# Designing a minibinder against a Jeotgalibacillus protein

The target is the phosphotyrosine protein phosphatase I domain-containing protein from Jeotgalibacillus.

Target sequence: MADRYIYFISANHERSSIAEGWASRLYIPGTVFKSAGWADARKNPFTLQAMQEISIDIASITPYRISESDLRNADVIVLIQDPEKDEEISIHPSFSDKVINWNIVNPAKRANDPFTKWAMFQEICDEIALKIRELEKDLSASAV

Starting binder sequence: HIYTEEESMENLMELSALYQQYVDKYGYEGEIQEIMRIVRKALLSGKYGAVLAEQVERVKRLL

Here is the predicted structure of the unmutated complex.
Amino acid sequence: MADRYIYFISANHERSSIAEGWASRLYIPGTVFKSAGWADARKNPFTLQAMQEISIDIASITPYRISESDLRNADVIVLIQDPEKDEEISIHPSFSDKVINWNIVNPAKRANDPFTKWAMFQEICDEIALKIRELEKDLSASAV
Amino acid sequence: HIYTEEESMENLMELSALYQQYVDKYGYEGEIQEIMRIVRKALLSGKYGAVLAEQVERVKRLL
Repeated sequence: MADRYIYFISANHERSSIAEGWASRLYIPGTVFKSAGWADARKNPFTLQAMQEISIDIASITPYRISESDLRNADVIVLIQDPEKDEEISIHPSFSDKVINWNIVNPAKRANDPFTKWAMFQEICDEIALKIRELEKDLSASAV
Repeated sequence: HIYTEEESMENLMELSALYQQYVDKYGYEGEIQEIMRIVRKALLSGKYGAVLAEQVERVKRLL
């Protein structure tokens, strides 16, 4: 019985690590959640702070750039992109059937002051939590 | 009254610490979720000085 691999990917390893943090609280037999950045490692301390404030430790998630072998191993690829501020991620068309797109703002590219930045990172944490609940329902329904 | 940027930053830093304390003690459940929505709305609107101070005191009463 092979595990089902779900990969969260965002431009850097920020929003995708938030998604993995929330997903780690799920109990779905046979499903493994992983996360990565497309081009860059995690750089913004507000990502760690926002999740720490809700008692989810993502500091243990090592910053990691996605590889082609990871894309092949994935059963589902979740692309987390800001449609206005992120450069478009070019996923090879052979993977398109397993791609799910989540439109989530990139706070690092939308806010320059600490007040707005703190608020936007908190908002995307909650938005990603809702997306994770939706994903859980979809995965549970398809598991027979 | 009118909150300076420095006072507002102090209140934000305190709220962040109190929020973490609340979640550590009680979990991310209950009144804290409403408080954080109120704070985020105020921060994003640009009118946050009084709201930050008020919600700091509110969280303190919950702890």

All structures and binding outcomes here are computed predictions, and none has been measured in an experiment.

1. With M9I/L44K applied to the starting binder, our first baseline, predicted binding is greatly reduced. In the baseline, M9 on helix 1 rests against target P114 and F115, and L44 on helix 2 against target A119. The candidate cannot be placed reliably on the target. Branching near the backbone at position 9 or a charge at 44 could disturb this nonpolar packing.

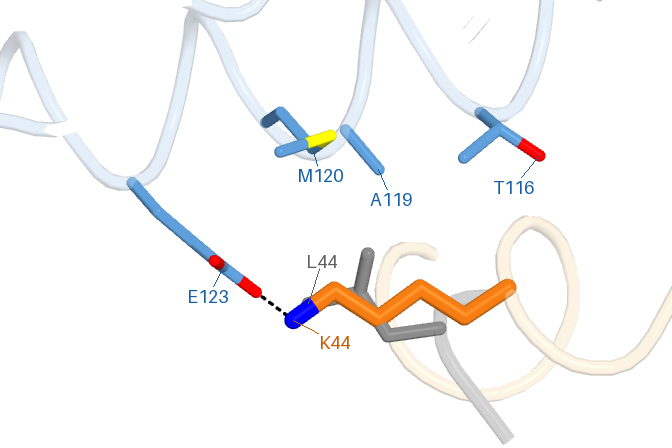
L44K near target T116, A119, M120 and E123, with the old side chain gray, the new one orange and target residues blue. Throughout, dashed lines are the polar contacts of just the one model drawn; the text follows the consensus of the predictions, so the two can differ.

2. If D24Q/R40F is tested, it should come out far behind the baseline. D24 on helix 1 hydrogen-bonds to target S55, while R40 on helix 2 forms a salt bridge with target D126 and lies against A119, Q122 and E123. No dependable complex emerges. Phenylalanine cannot form a salt bridge, which is one plausible cause.

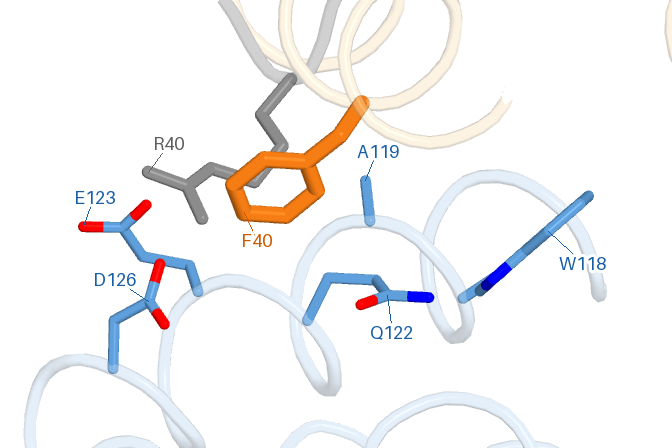
R40F with target W118, A119, Q122, E123 and D126.

3. Against the baseline, V23I/L44M/Y48G is predicted to make a much poorer binder. V23 on helix 1 originally touches target I54, L44 touches target A119, and Y48 on helix 3 touches target F115. The new arrangement is uncertain, but glycine removes an aromatic ring and may also loosen the helix.

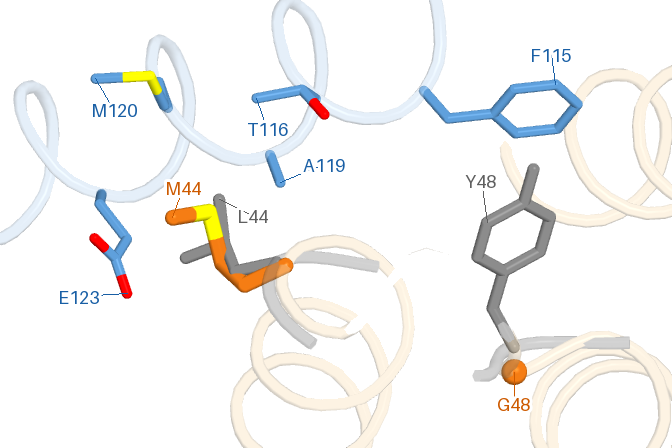
L44M and Y48G, laid onto the baseline's pose, near target F115, A119 and M120.

4. The computed effect of V23F/D24E/L43M on binding is strongly unfavorable. Binder V23 and D24 meet target I54 and S55, while L43 on helix 2 nestles among target F115, W118 and A119. Bulkier or longer side chains may fit these sites poorly, though there is no trustworthy structure to show it.

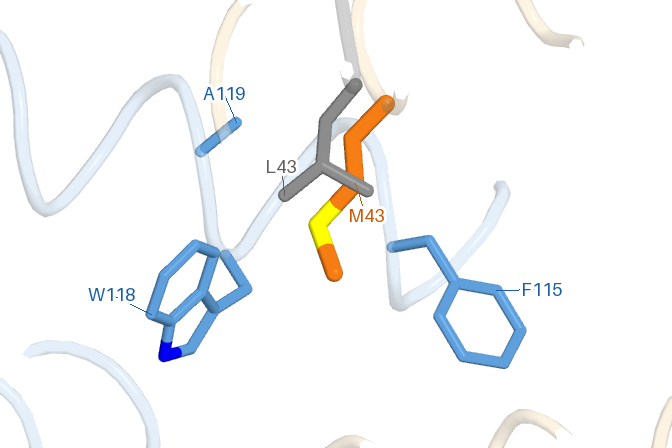
L43M with target F115, W118 and A119.

5. With S8V/M9W/Y28V in place, predicted binding falls sharply. S8 and M9 on helix 1 both contact target F115, and the binder's loop residue Y28 touches target I54 and hydrogen-bonds to D126. The candidate finds no convincing placement. Crowding around target F115, especially by the large tryptophan, is a possible reason.

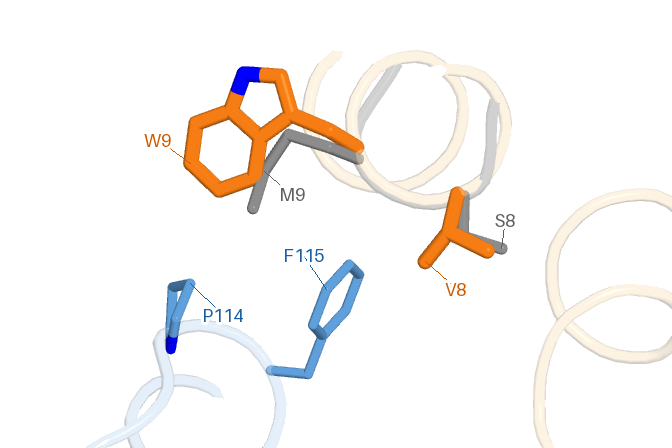
M9W and S8V, laid onto the baseline's pose, beside target P114 and F115.

6. With D24G/V39F/Y48S applied, binding is expected to be much weaker. The replacements remove the side chain that bonds to target S55, enlarge the helix 2 residue facing target W118, and take a ring away from target F115. Any of these could hurt, and the modelled complex is too uncertain to separate them.

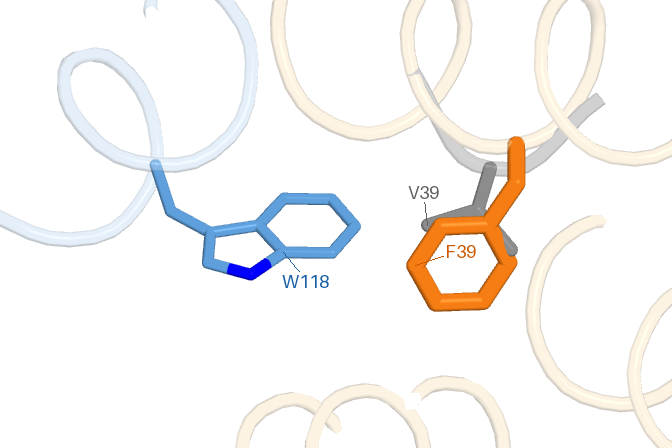
V39F beside target W118.

7. If M13E/M36R is tested, it is predicted to come out far ahead of the baseline. M13 on helix 1 has no steady contact, whereas E13 lies against target W118. On helix 2, M36 touches W118 too, but R36 instead forms salt bridges with target E53 and D126 and rests on Q122. A positive charge between two acidic groups is a likely contributor, although the replacements are not tested separately. Nearby, binder Q20 gains a backbone hydrogen bond with target E53, and the hydrogen bond to target Q122 passes from binder Y19 to R40. Both replacements enter the baseline.

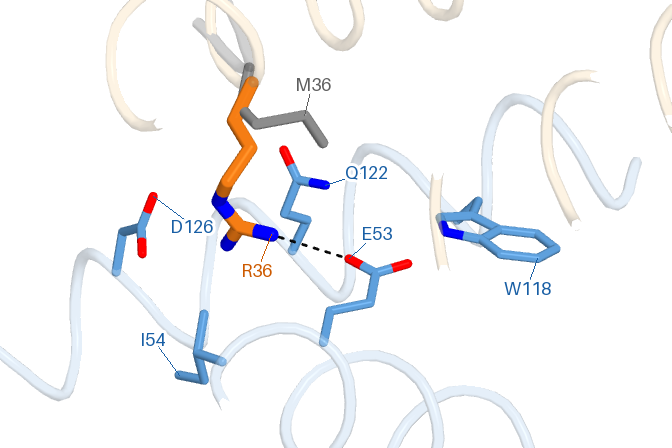
M36R with target E53, I54, W118, Q122 and D126.

8. Against this new baseline, E13Q/D24E/Y28F is predicted to leave binding about the same. Binder Q13 still touches target W118, and E24 only grazes target S55. Binder F28 stays against target W22 and I54 but lacks the hydroxyl that bonded to D126. The charge at 13 and these hydrogen bonds therefore seem dispensable. The baseline is kept.

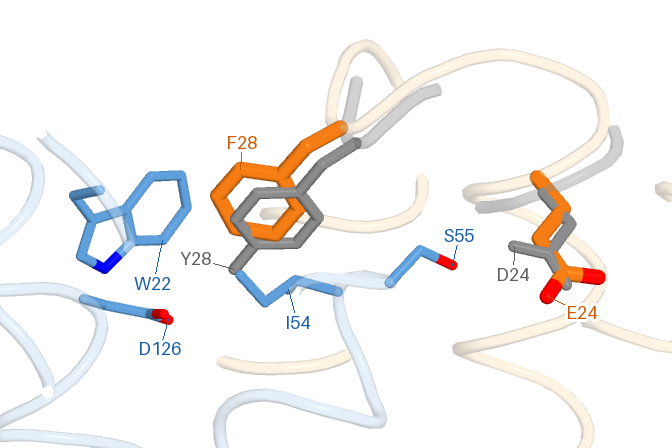
Y28F and D24E with target W22, I54, S55 and D126.

9. The predicted effect of L12I/R36N is strongly unfavorable. L12 on helix 1 normally sits against target F115 and W118, while R36 bridges target E53 and D126. No reliable binding mode appears. Isoleucine may fit the aromatic pair less well, and the short, neutral asparagine cannot reproduce the salt bridges.

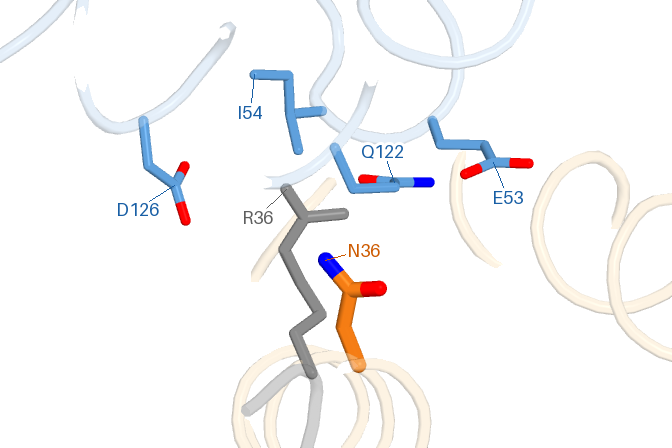
R36N with target E53, I54, Q122 and D126.

10. With S16Q/D24R in place, modelled binding drops steeply. On helix 1, Q16 keeps serine's hydrogen bond to target E53 and its packing against E53 and W118. However, R24 hardly reaches target S55, and binder Q20 loses its backbone bond to target E53. Since candidate 8 tolerates losing the S55 bond, the larger residue at 16 or the reversed charge at 24 may be unsettling this stretch.

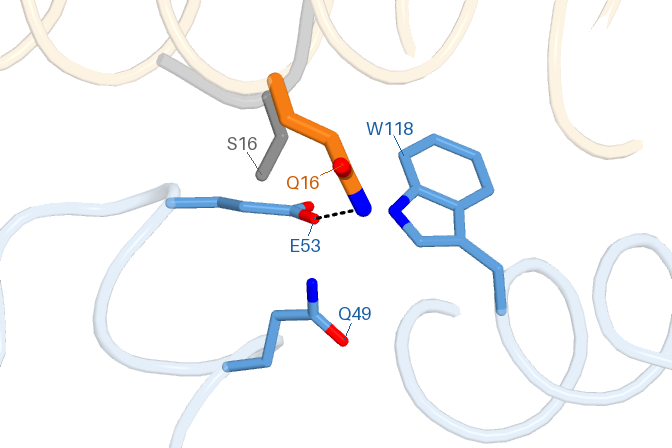
S16Q with target Q49, E53 and W118.

11. With M9H/S16L applied, computed binding is greatly reduced. Histidine puts a polar ring where methionine covered target P114 and F115, and leucine cannot supply serine's hydrogen bond to target E53. Both are plausible mismatches, but the candidate's own contacts remain unresolved.

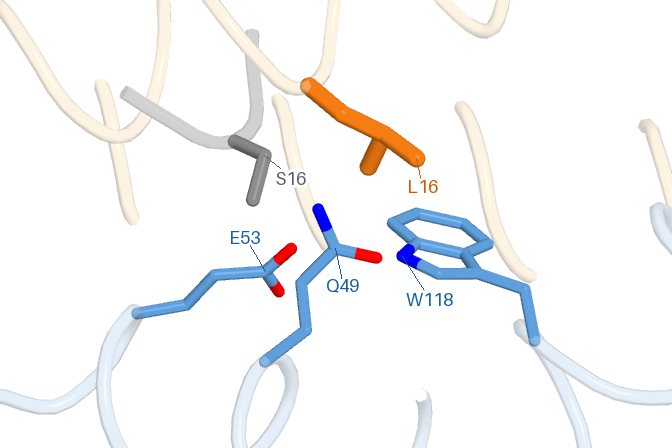
S16L with target Q49, E53 and W118.

12. If Q20N/R40F is tested, it should finish far behind the baseline. On helix 1, N20 retains the backbone bond to target E53 and hydrogen-bonds to target S55 and the Q52 backbone, but loses glutamine's packing. Binder F40 still touches target A119 and E123, yet gives up the Q122 hydrogen bond and D126 salt bridge. As in candidate 2, packing alone may be a poor substitute for arginine's polar contacts.

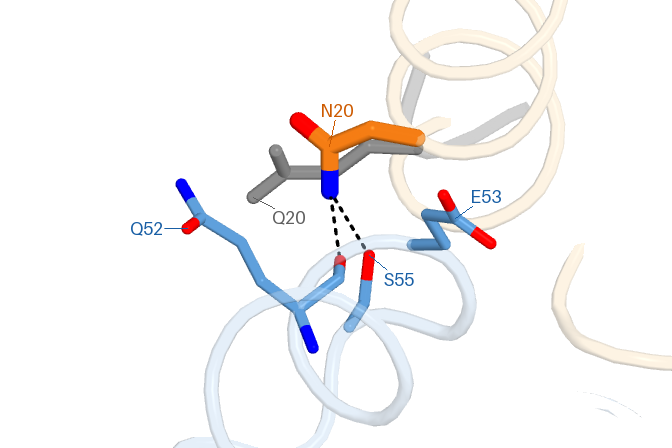
Q20N with target Q52, E53 and S55.

13. Against the baseline, Q20S/V23I/L43H is predicted to give a far poorer binder. The original residues contact target Q52 and E53, I54 and S55, and F115 and A119, respectively. The new complex is ill defined. Serine may be too short to preserve the packing, and histidine too polar for its site.

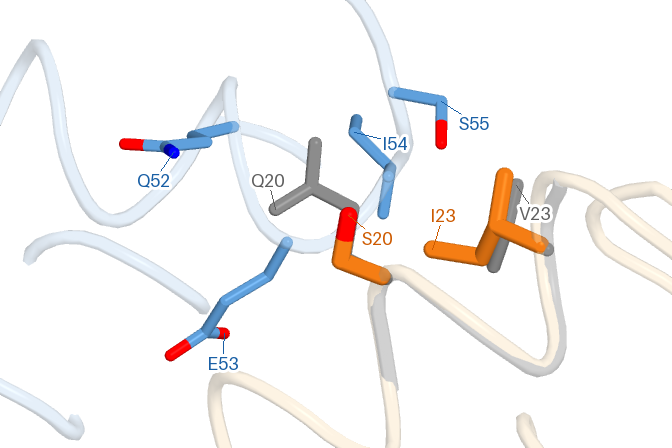
Q20S and V23I, laid onto the baseline's pose, with target Q52, E53, I54 and S55.

14. The computed effect of Q20R/L43V/L44Y on binding is favorable. Where L44 touched only target A119, Y44 spreads across T116, A119, M120 and E123 and hydrogen-bonds to E123. The smaller V43 keeps target F115 and A119, and binder L52 on helix 3 now reaches target F115 and W118. R20 preserves glutamine's packing and backbone bond, though its hydrogen bond to target Q52 disappears, as does that from binder R40 to target Q122. Tyrosine's broad ring and polar tip offer a plausible explanation, but its share is not isolated. All three replacements join the baseline.

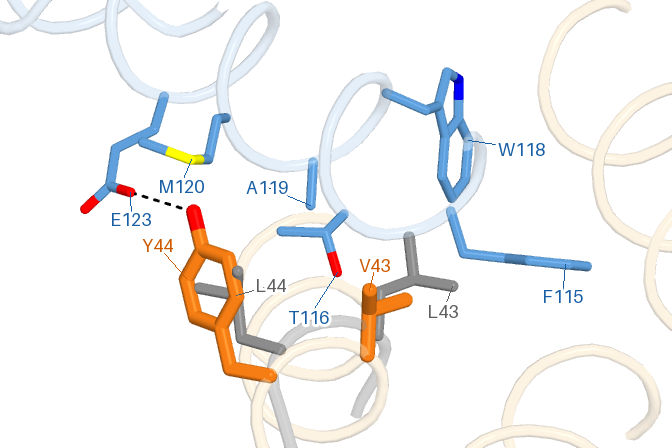
L44Y and L43V with target F115, T116, W118, A119, M120 and E123.

15. With L15T/S16D/V43A in place, predicted binding falls far below the updated baseline. L15 on helix 1 only brushes target W118, S16 hydrogen-bonds to target Q49 and E53, and V43 meets target F115 and A119. No clear placement results. Aspartate may repel target E53, while alanine may leave a gap.

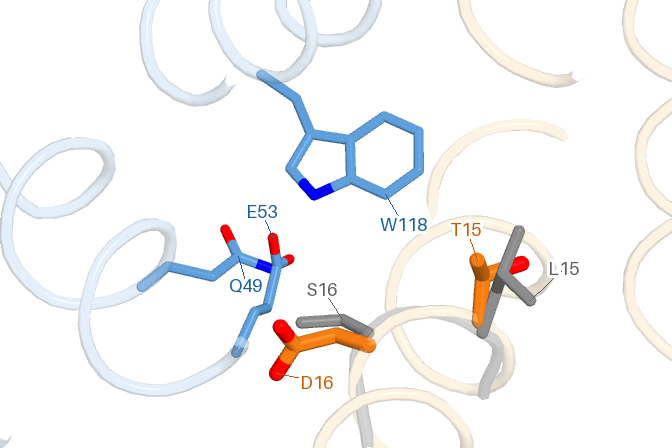
S16D and L15T, laid onto the baseline's pose, with target Q49, E53 and W118.

16. With E5D/R36M/R40G applied, binding is expected to weaken greatly. E5 on helix 1 scarcely contacts target F115, but the binder's two arginines supply the salt bridges to target E53 and D126. Removing both probably leaves that acidic patch without a partner, although the candidate yields no reliable structure.

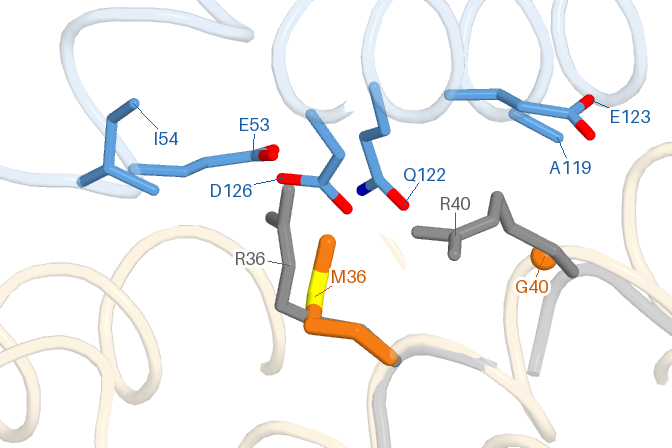
R36M and R40G, laid onto the baseline's pose, near target E53, Q122, E123 and D126.

17. If S8D/R36Q is tested, it should come out roughly level with the baseline. Binder D8 touches target F115 as serine did, while Q36 loses the salt bridges and only skims target Q122 and D126. The contacts do not explain this tolerance, which cautions against crediting candidate 7 to salt bridges alone. Neither replacement is kept.

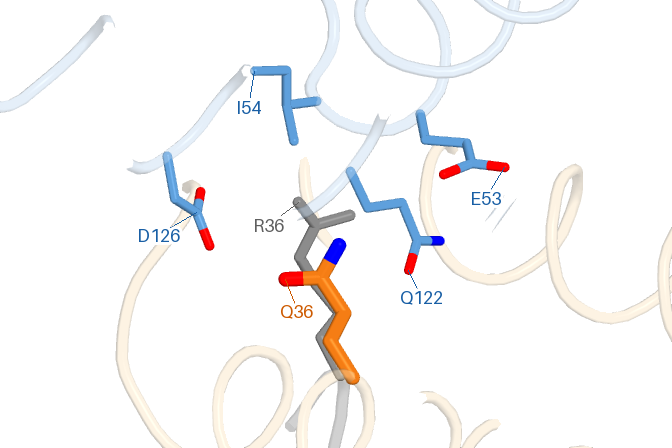
R36Q with target E53, I54, Q122 and D126.

18. Against the baseline, Y28P/V43I is predicted to leave binding essentially unchanged. Proline abandons tyrosine's contacts with target W22, I54 and D126, while I43 still meets target F115 and A119. Binder R36 lets go of target E53 and Q122, but R40 gains a hydrogen bond to target Q122 and a salt bridge to E123, perhaps compensating. The baseline stands.

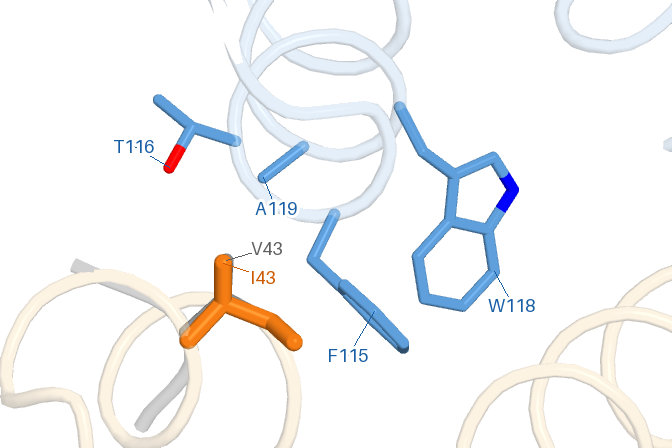
V43I with target F115, T116, W118 and A119.

The best design overall is candidate 14, carrying M13E/Q20R/M36R/L43V/L44Y. It is predicted to bind far better than the starting binder, and its interface is modelled with confidence.

Final binder sequence: HIYTEEESMENLEELSALYRQYVDKYGYEGEIQEIRRIVRKAVYSGKYGAVLAEQVERVKRLL

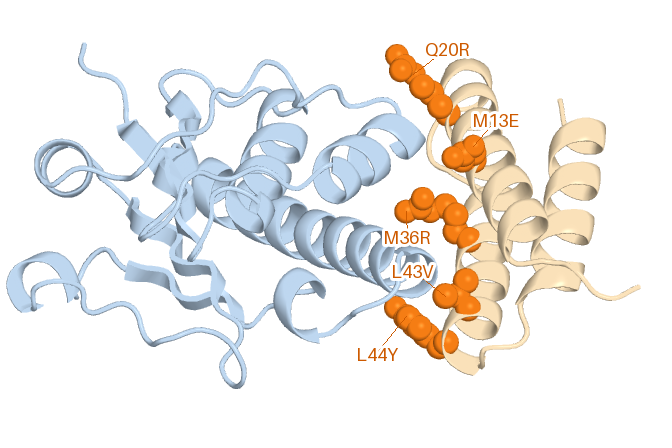
The final complex, with the target pale blue, the binder pale orange and side chains that differ from the start as orange spheres.

The predictions favor a binder that covers the target's nonpolar patch of P114, F115, W118 and A119. Binder M9, L12, V39, Y48 and L52 do this together with valine, leucine or isoleucine at 43, and tyrosine at 44 extends the contact toward target M120 and E123. Opposite the target's acidic E53 and D126, they favor arginine at binder position 40, arginine or glutamine at 36, and a small hydrogen-bonding serine at 16. Glutamine or arginine at 20 lies along target Q52 and E53, while valine at 23 covers target I54.

Binder positions 8, 13, 24 and 28 tolerate some variation. Because every candidate combines replacements, advice on single positions remains an inference. With that limit, the predictions argue against removing R40 or the Y48 ring, putting a larger or acidic residue at 16, reshaping M9 or L12, enlarging V23 or V39, and making position 43 polar or very small.